Mutations in a minibinder against YfcE

The target is the phosphodiesterase YfcE from Escherichia coli.

Target sequence: MMKLMFASDIHGSLPATERVLELFAQSGAQWLVILGDVLNHGPRNALPEGYAPAKVAERLNEVAHKVIAVRGNCDSEVDQMLLHFPITAPWQQVLLEKQRLFLTHGHLFGPENLPALNQNDVLVYGHTHLPVAEQRGEIFHFNPGSVSIPKGGNPASYGMLDNDVLSVIALNDQSIIAQVAINP

Starting binder sequence: SPLSKEEIFLMRKLAKVLRKLAEAIREGASEDRIEDLKNKVEFILELLPFMKKKRIKKEMEENGIPV

Predicted starting complex, target first:
């Protein structure tokens, strides 16, 4: 069965990146899915703790061959210059055995502008910095939150797909924030 | 020593963004647009010292100077 880790809205936080990479190495996940806004802290955001975008790029490049990424609204050709994995795709799709994951940052497609999806497909997005793991009608919605700039009173978080369960997990203590089984 | 191609790339992007920022201010663009452009300037400025240090470290190593 496919095991994936999701990280989103990193915004150049070196401590968050190091924690994600430690968890990735320990998890046995096959791929690290990065949902954009990787290096730049972003307009209208406070600087995240330990902001070091060039060092973040160096650390992520250590696992570049295991990264699947989509472009966030803060990502540009400057980010691509530093990152050894493609960061320019506006969306990607991952085909599982029974459904697909539609990967997007959230500024092109999202909960309010859905692409054409089949029953049981998963919309995977970021951008809002708000954890989501639930079924909405015929499809599933999954947002791992932000690893560095959480909003809505949530802790910093990341995501996992493991044994057909999508979970949003607190970065600091591994508590489950939200989860949903995608093949009930 | 000459600038790296990465430094030249960043300097060219910085010049482009600064021109866009100056134009946006002159034309009274929205605060969101101006903040977006300022953020791009800040980001490039954060990266340039790192790229300079990387180039200097490489040159020191090539000349047998401990780093």
């Amino acid at each position: 069965m496919m095991k994936l880790m999701f990280a989103s809205d990193i915004h150049g936080s070196l401590p968050a990146t190091e924690r994600v990479l430690e968890l990735f190495a320990q998890s046995g996940a096959q791929w690290l899915v990065i949902l954009g806004d990787v290096l730049n802290h972003g307009p209208r955001n406070a600087l995240p703790e330990g902001y070091a975008p060039a060092k973040v790029a160096e650390r992520l490049n250590e696992v570049a061959h295991k990264v699947i990424a989509v472009r966030g609204n803060c990502d540009s050709e400057v980010d691509q210059m530093l990152l050894h994995f493609p960061i320019t795709a506006p969306w990607q799709q991952v085909l599982l055995e029974k459904q697909r994951l539609f990967l997007t940052h959230g500024h092109l497609f999202g909960p309010e502008n859905l692409p054409a999806l089949n029953q049981n497909d998963v919309l995977v997005y970021g951008h809002t910095h708000l954890p989501v793991a639930e079924q909405r009608g015929e499809i599933f919605h999954f947002n791992p939150g932000s690893v560095s700039i959480p909003k809505g009173g949530n802790p910093a978080s990341y995501g996992m797909l493991d044994n057909d369960v999508l979970s949003v997990i607190a970065l600091n203590d591994q508590s489950i924030i939200a989860q949903v089984a995608i093949n009930p | 020593s000459p600038l790296s191609k990465e430094e030249i790339f960043l300097m060219r992007k910085l010049a482009k963004v600064l021109r866009k920022l100056a134009e946006a201010i002159r034309e009274g663009a929205s605060e969101d647009r101006i903040e977006d452009l300022k953020n791009k300037v800040e980001f490039i400025l954060e990266l340039l010292p790192f790229m300079k240090k990387k180039r200097i470290k490489k040159e020191m190593e090539e000349n047998g100077i401990p780093v």

All the structures and binding effects here come from computation, and none was measured.

The first trial was Phe9Ile/Glu46Tyr/Phe50Asn. Phe9, in the binder's first helix, lay against target Glu77, Val78 and Met81. In the second helix, Glu46 touched target Pro53, and Phe50 touched target Ala54 and Glu58. The variant's engagement with the target likely faded sharply relative to the parent, meaning the best design so far. Ile9 reached only Met81, Asn50 only Ala54, and Tyr46 moved to target Tyr51. Losing both phenylalanines probably left too much surface uncovered, and the mutations were dropped.

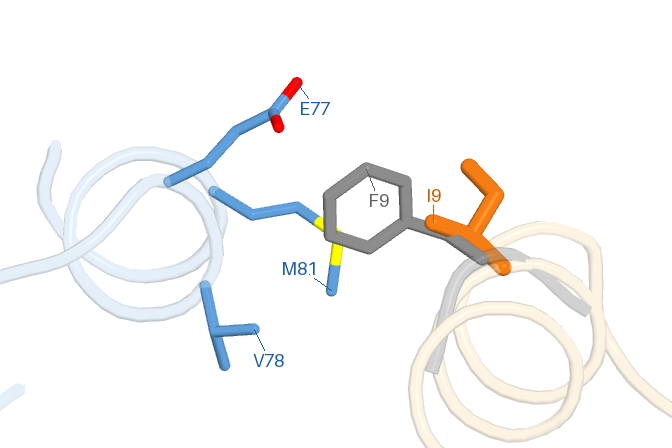
Phe9Ile with target Glu77, Val78 and Met81, showing the old side chain in gray, the new in orange and target residues in blue. In every panel, a dashed line is a polar contact in that particular model; a bond that most other predictions lack is treated as absent in the text.

The second trial was Lys13Arg/Asp36Glu. Lys13, in the first helix, touched target Val78 and formed a salt bridge with target Glu77, while Asp36, in the second, paired with target Arg44. In silico, affinity was on par with the parent, which stayed. Glu36 kept its bridge, but Arg13 only grazed its neighbors, suggesting that the bridge to Glu77 mattered little.

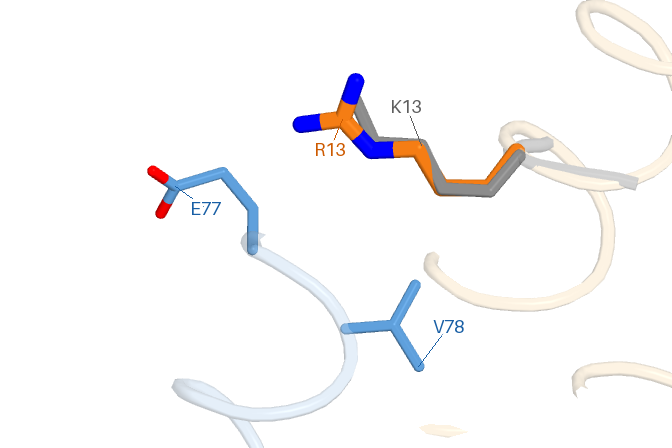
Lys13Arg with target Glu77 and Val78.

Next, Phe9Arg/Asp36Met replaced the ring over target Glu77, Val78 and Met81, and an acid paired with target Arg44. With these mutations, predicted binding appeared greatly diminished. The binder could not be placed reliably, so no contacts explain the result, though a charged arginine is plausibly a poor substitute for a nonpolar ring.

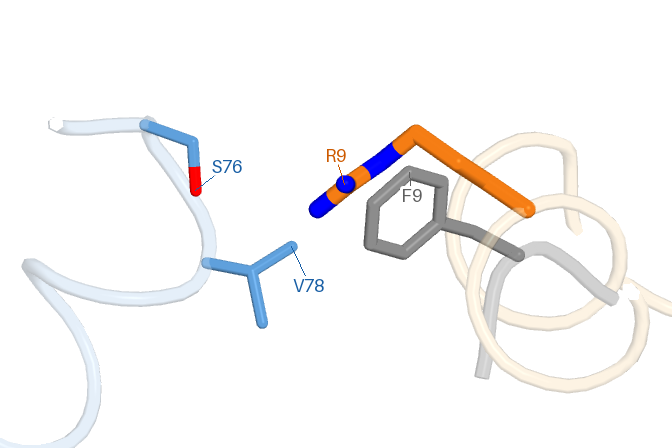
Phe9Arg with target Ser76 and Val78, the old binder laid onto the new pose.

Phe9Lys/Lys38Glu changed the same ring, along with a second-helix lysine that had no stable contact with the target. Afterward, the binder was predicted to bind far more loosely. Its position was uncertain, but since only Phe9 had been a steady part of the interface, its loss is the likelier cause.

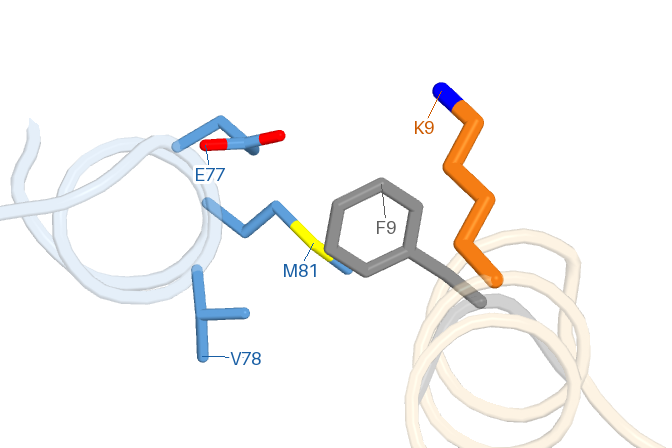
Phe9Lys with target Glu77, Val78 and Met81.

The fifth trial, Phe9Gln/Asp36Glu/Glu46Leu, altered that ring again, together with the acids facing target Arg44 and Pro53. Predicted binding was, tentatively, much reduced, and no dependable arrangement emerged. Glu36 had been tolerated earlier, so suspicion falls on the other mutations, especially the polar glutamine in place of Phe9.

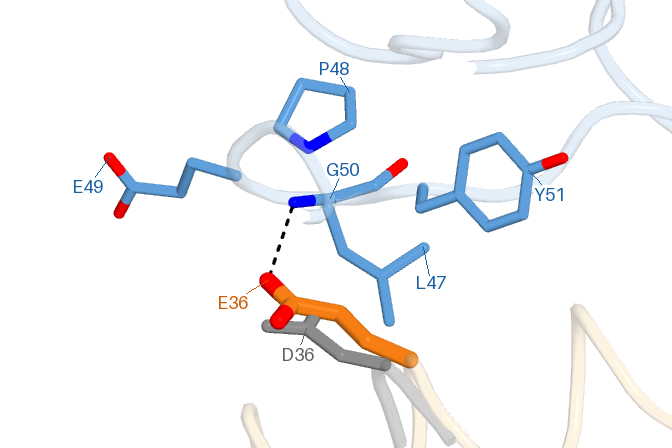
Asp36Glu with target Leu47, Pro48, Glu49, Gly50 and Tyr51, the old binder laid onto the new pose.

Then came Asn39Ser/Phe50Pro. Asn39, in the binder's second helix, hydrogen-bonded to Asn40 and His41 in a target loop and rested on that loop's Gly42 and Pro43. Phe50 covered target Ala54 and Glu58. Modelled engagement fell steeply. Ser39 kept the packing without the hydrogen bonds, Pro50 made no lasting contact, and target Arg44 traded binder Asp36 for Glu31. Proline lacks the backbone NH that a helix uses for hydrogen bonding, so it may have distorted this stretch.

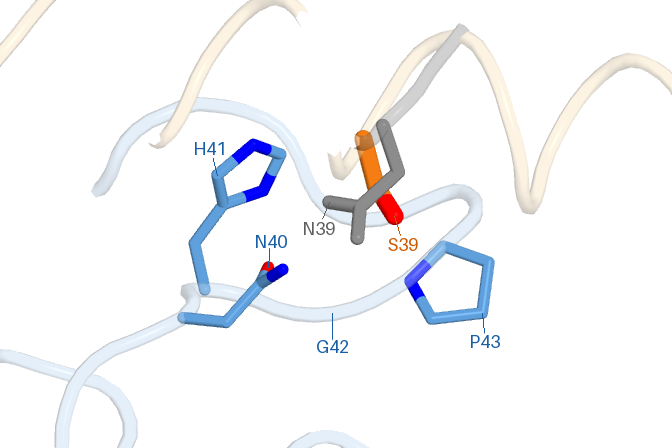
Asn39Ser with target Asn40, His41, Gly42 and Pro43.

Asp32Gln/Leu47Met also lay in the second helix, where Asp32 formed a salt bridge with target Arg44 and Leu47 sat among target Pro53, Ala54 and Leu82. Computed affinity was about level with the parent, which was retained. Met47 touched the same residues, as one might expect of a flexible hydrophobic side chain of similar size. Gln32 still leaned on Arg44, and its lost charge may have been affordable because binder Asp36 remained.

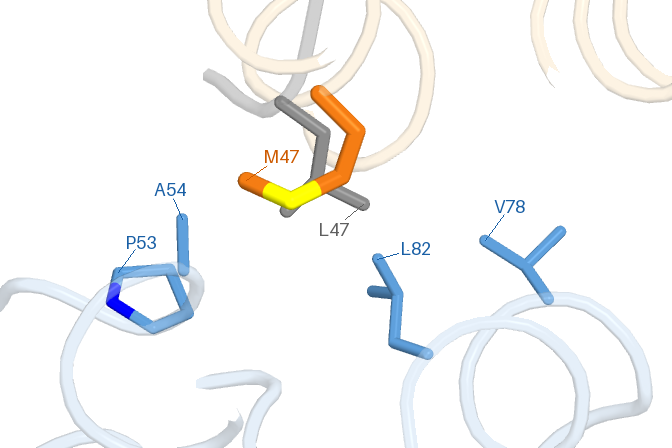
Leu47Met with target Pro53, Ala54, Val78 and Leu82.

The eighth trial was Phe43Asn/Phe50Glu. Phe43, in the second helix, nestled among target Leu39, Asn40, Pro53, Val78 and Asp79, while Phe50 lay on target Ala54 and Glu58. In the presence of these mutations, modelled binding appeared far weaker, with no trustworthy placement. A small polar asparagine would presumably leave the Phe43 site underfilled, and Glu50 could repel target Glu58, but the two effects cannot be separated.

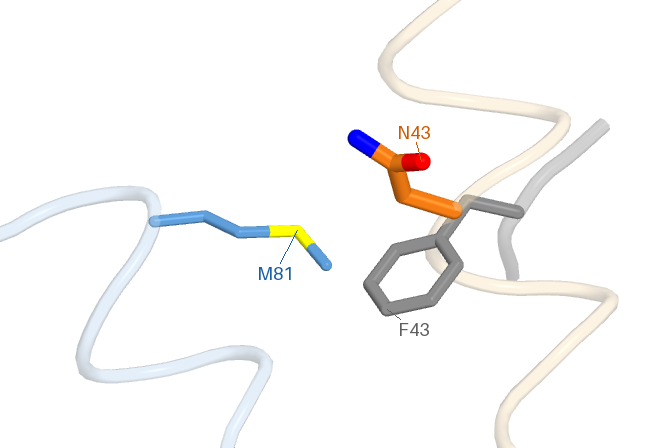
Phe43Asn with target Met81, the old binder laid onto the new pose.

Asn39Ser/Phe50Ile returned to the asparagine bonded to target Asn40 and His41 and the ring on target Ala54 and Glu58. After this change, the binder was expected to bind much as before, and the parent stood. This time Ser39 hydrogen-bonded to Asn40, including through the backbone, and Ile50 held on to Ala54. Since the sixth trial shared the serine, its large loss now points toward the proline.

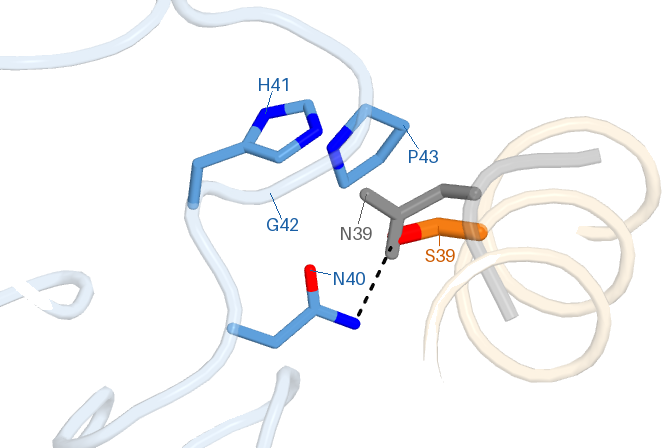
Asn39Ser with target Asn40, His41, Gly42 and Pro43.

The tenth trial, Asn39His/Phe43Asn/Glu46Leu, changed a stripe along the second helix that had met the target from His41 across to Pro53 and Val78. The tentative prediction was greatly reduced binding. The complex was too uncertain for its contacts to be read, but Phe43Asn had now appeared in two large losses, consistent with a need for that ring.

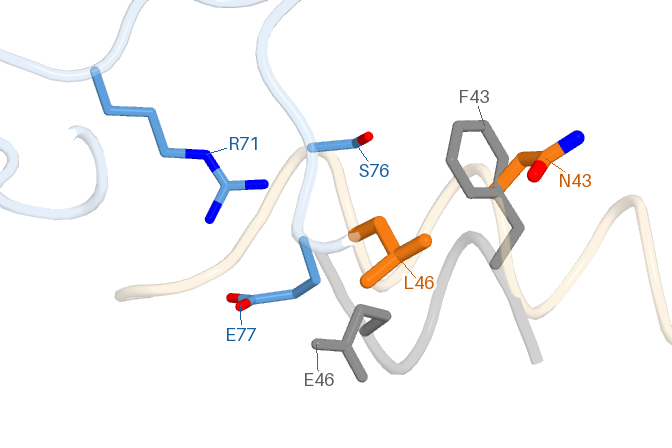
Phe43Asn/Glu46Leu with target Arg71, Ser76 and Glu77, the old binder laid onto the new pose.

In Glu35Asp/Phe50Trp, the old second-helix glutamate only brushed target Pro43 and Arg44, and the phenylalanine covered target Ala54 and Glu58. The variant's predicted engagement intensified slightly, and it became the parent. Asp35 stayed peripheral, Trp50 covered the same pair, and binder Leu10 gained contact with target Val78. The broader ring may fit that target helix a little better, although neither mutation was tested alone.

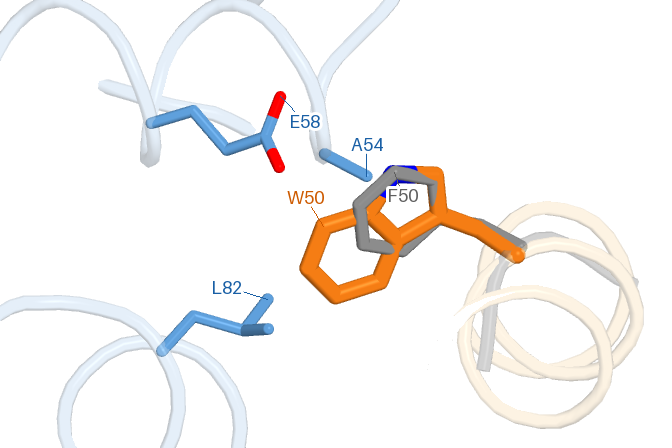
Phe50Trp with target Ala54, Glu58 and Leu82.

On this new parent came Lys13Phe/Glu46Gly/Lys53Arg. Lys13 bridged to target Glu77 and touched Val78 beside it, Glu46 now touched target Tyr51 and Pro53, and Lys53, in the second helix, had no regular partner. In silico, affinity roughly matched the parent, and the mutations were not kept. Phe13 spread over target Ser76, Glu77 and Val78, while Gly46 and Arg53 made no sustained contact. Packing gained in one place may have offset packing lost in another.

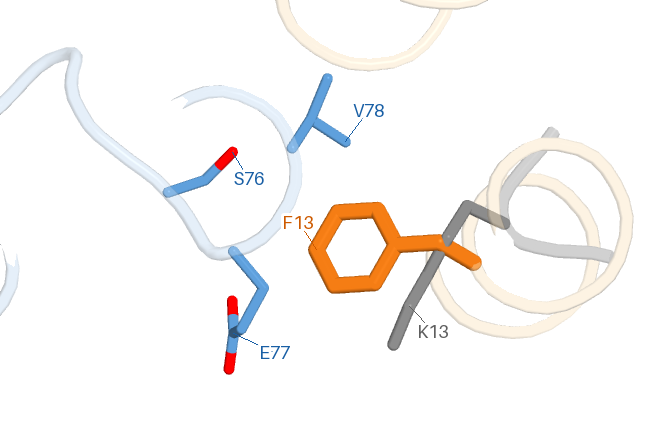
Lys13Phe with target Ser76, Glu77 and Val78.

Phe9His/Lys13Tyr/Met51Trp followed. Phe9 and Lys13 shared target Glu77 and Val78, with Phe9 also on Met81, while second-helix Met51 skimmed target Met81 and Leu82. With these mutations present, computed binding appeared severely diminished. His9 retained only Met81, Tyr13 lay across the surface Phe9 had covered, and Trp51 found no stable partner. Binder Leu10 also lost target Val78, and Trp50 lost target Ala54. The smaller, more polar histidine is a plausible cause, given the other replacements of Phe9.

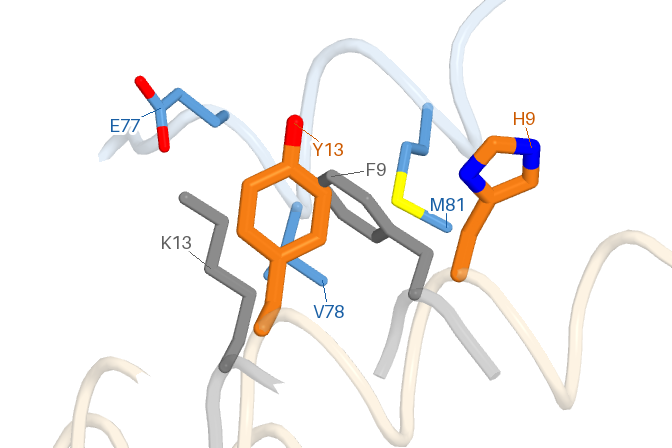
Phe9His/Lys13Tyr with target Glu77, Val78 and Met81.

The fourteenth trial was Leu10Tyr/Asn39Leu. Leu10, in the first helix, rested on target Val78 and Met81, and Asn39 bonded to target Asn40 and His41. After these mutations, the binder was predicted to hold far more loosely, with no well-defined position. Leucine's side chain cannot supply those hydrogen bonds, and tyrosine may be too bulky at position 10. Either could be responsible.

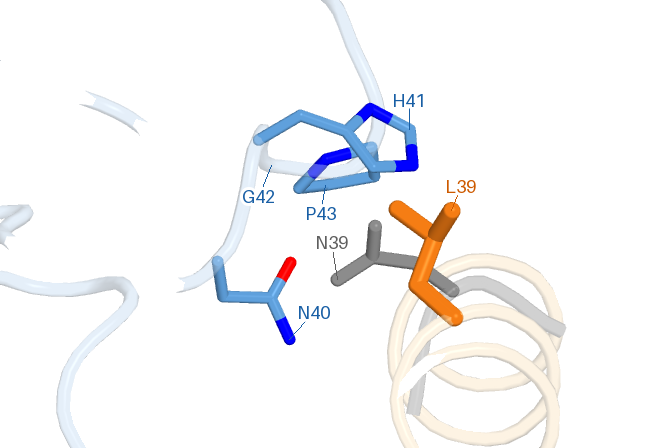
Asn39Leu with target Asn40, His41, Gly42 and Pro43.

Glu6Arg/Asn39Phe/Phe43Arg replaced a first-helix glutamate lying on target Met81, the same loop-binding asparagine, and the ring amid target Leu39, Pro53 and Val78. Binding was, as a tentative prediction, greatly reduced, and again the placement was unreliable. Burying a charge among nonpolar residues is generally costly, and Phe39 may also have crowded the target loop.

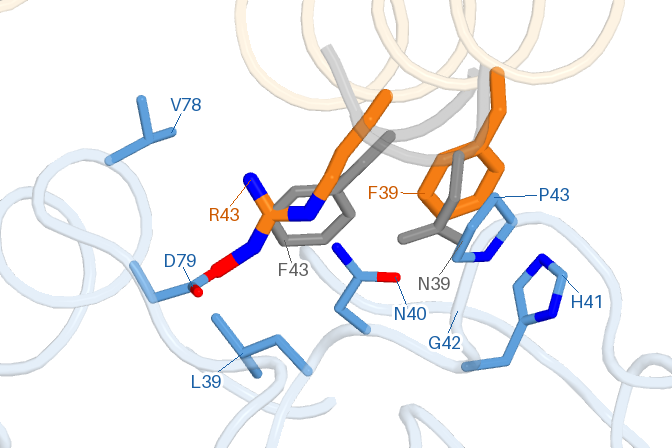
Asn39Phe/Phe43Arg with target Leu39, Asn40, His41, Gly42, Pro43, Val78 and Asp79.

Next was Leu10Phe/Asp36Leu/Met51Leu. Leu10 touched target Val78 and Met81, Asp36 paired with target Arg44, and Met51 grazed target Met81 and Leu82. Engagement with the target likely faded a great deal in the modelled complex. Phe10 added Leu82 to its contacts, but neighboring Phe9 came away from target Glu77 and Val78. Leu36 gave up the salt bridge and touched target Pro43, and Leu51 had no steady partner. Crowding of Phe9 and the missing charge pair are both reasonable explanations.

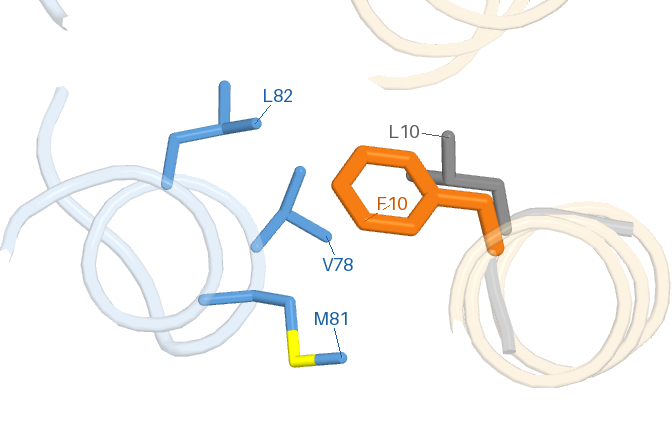
Leu10Phe with target Val78, Met81 and Leu82.

In Lys40Arg/Trp50Tyr, the old second-helix lysine made no persistent contact, and the tryptophan lay on target Ala54 and Glu58. In silico, affinity improved slightly over the parent, and both mutations were carried forward. Arg40 likewise found no steady partner, whereas Tyr50 kept the packing and added a hydrogen bond to Glu58. A ring tipped with a hydroxyl seems well suited to an alanine beside an acid, though a contribution from Arg40 cannot be excluded.

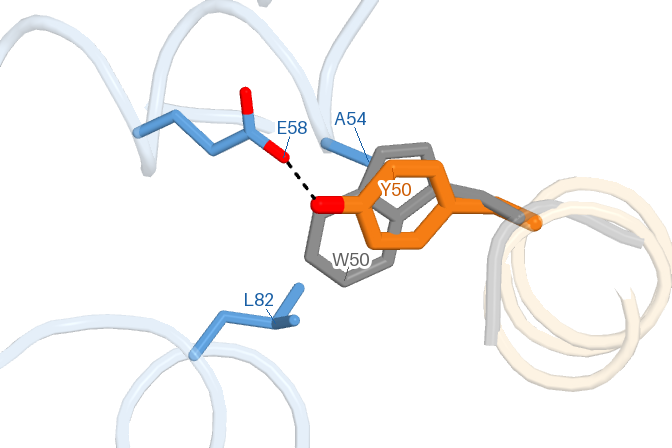
Trp50Tyr with target Ala54, Glu58 and Leu82.

The eighteenth trial was Lys13Gln/Glu46Leu/Lys53Glu. Lys13 still met target Glu77 and Val78, Glu46 by now scarcely reached target Pro53, and Lys53 had no consistent contact. In the presence of these mutations, predicted binding appeared plainly enhanced, and the variant became the parent. Gln13 kept only Val78, Glu53 stayed off the interface, and Leu46 settled against target Tyr51 and Pro53. Leucine probably suits those rings better than a charged glutamate, but it was not tested alone. Its earlier appearances, both in large losses, coincided with removal of Phe9 or Phe43.

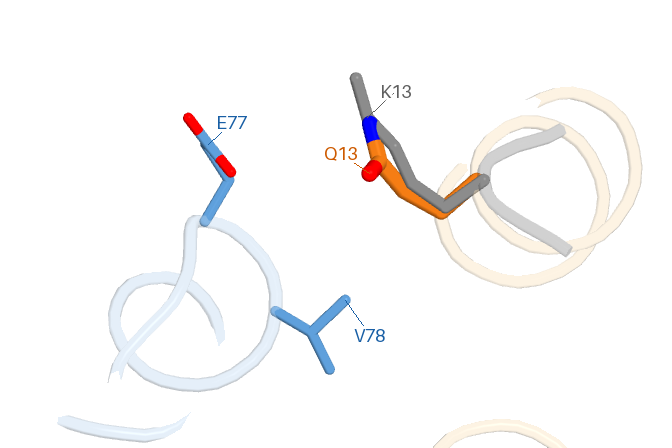
Lys13Gln with target Glu77 and Val78.

Gln13Tyr/Asn39Thr/Phe43Tyr changed the glutamine on target Val78, the asparagine bonded to target Asn40 and His41, and the ring reaching target Asp79. Afterward, the binder was expected to bind more loosely, so the parent stayed. Tyr13 gained a hydrogen bond to target Glu77, and Tyr43 kept its packing and bonded to Asp79. However, Thr39 touched the loop without hydrogen bonds, binder Asp32 lost target Arg44, and binder Ile44 lost Val78. The new bonds apparently did not repay those losses, or perhaps the cost of burying a hydroxyl.

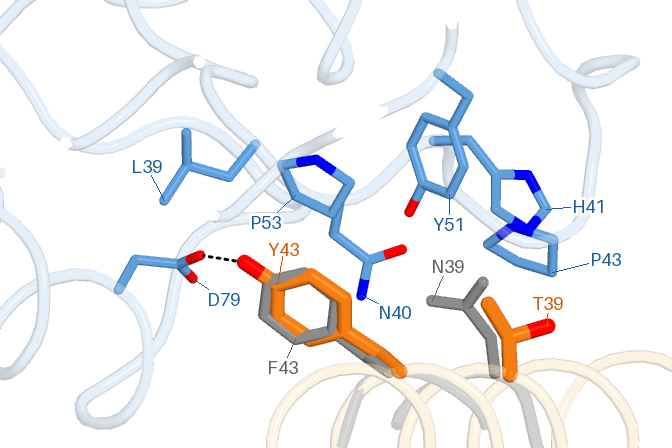
Asn39Thr/Phe43Tyr with target Leu39, Asn40, His41, Pro43, Tyr51, Pro53 and Asp79.

The best design overall was therefore that of the eighteenth trial, carrying Lys13Gln/Glu35Asp/Lys40Arg/Glu46Leu/Phe50Tyr/Lys53Glu. It was predicted to bind far better than the start, with a confidently modelled interface.

Its sequence: SPLSKEEIFLMRQLAKVLRKLAEAIREGASEDRIDDLKNRVEFILLLLPYMKEKRIKKEMEENGIPV

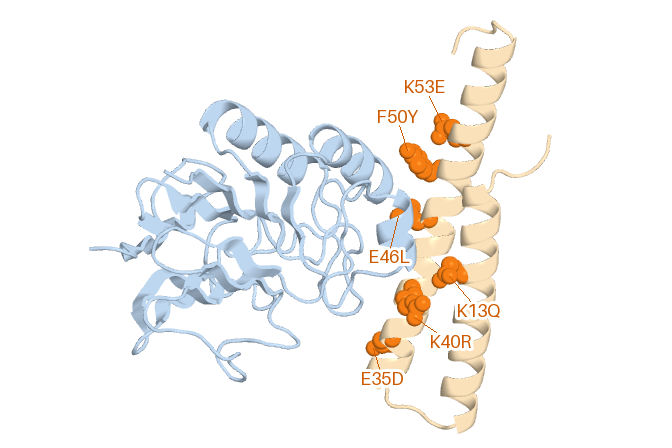
The whole final complex, with the target in pale blue, the binder in pale orange and side chains that differ from the start as orange spheres.

So what does this target want from a binder? The predictions favor Phe9 over target Glu77, Val78 and Met81, and Phe43 among target Leu39, Pro53 and Val78. Every variant that replaced either fared worse, though always alongside other mutations. Around those rings, they favor medium-sized hydrophobic side chains: leucine at binder positions 10 and 46, and leucine or methionine at 47. At position 50 they lean toward tyrosine, which can both cover target Ala54 and bond to target Glu58.

Along the target loop from Asn40 to Arg44, the predictions favor polar partners: asparagine at binder position 39, with serine tolerated, and an acid at 36 facing Arg44. Binder position 13 is permissive and does not appear to need its salt bridge. The changes to avoid, on this evidence, are charged or smaller polar replacements for the two phenylalanines, proline at 50, and probably bulky side chains at 10 or 39.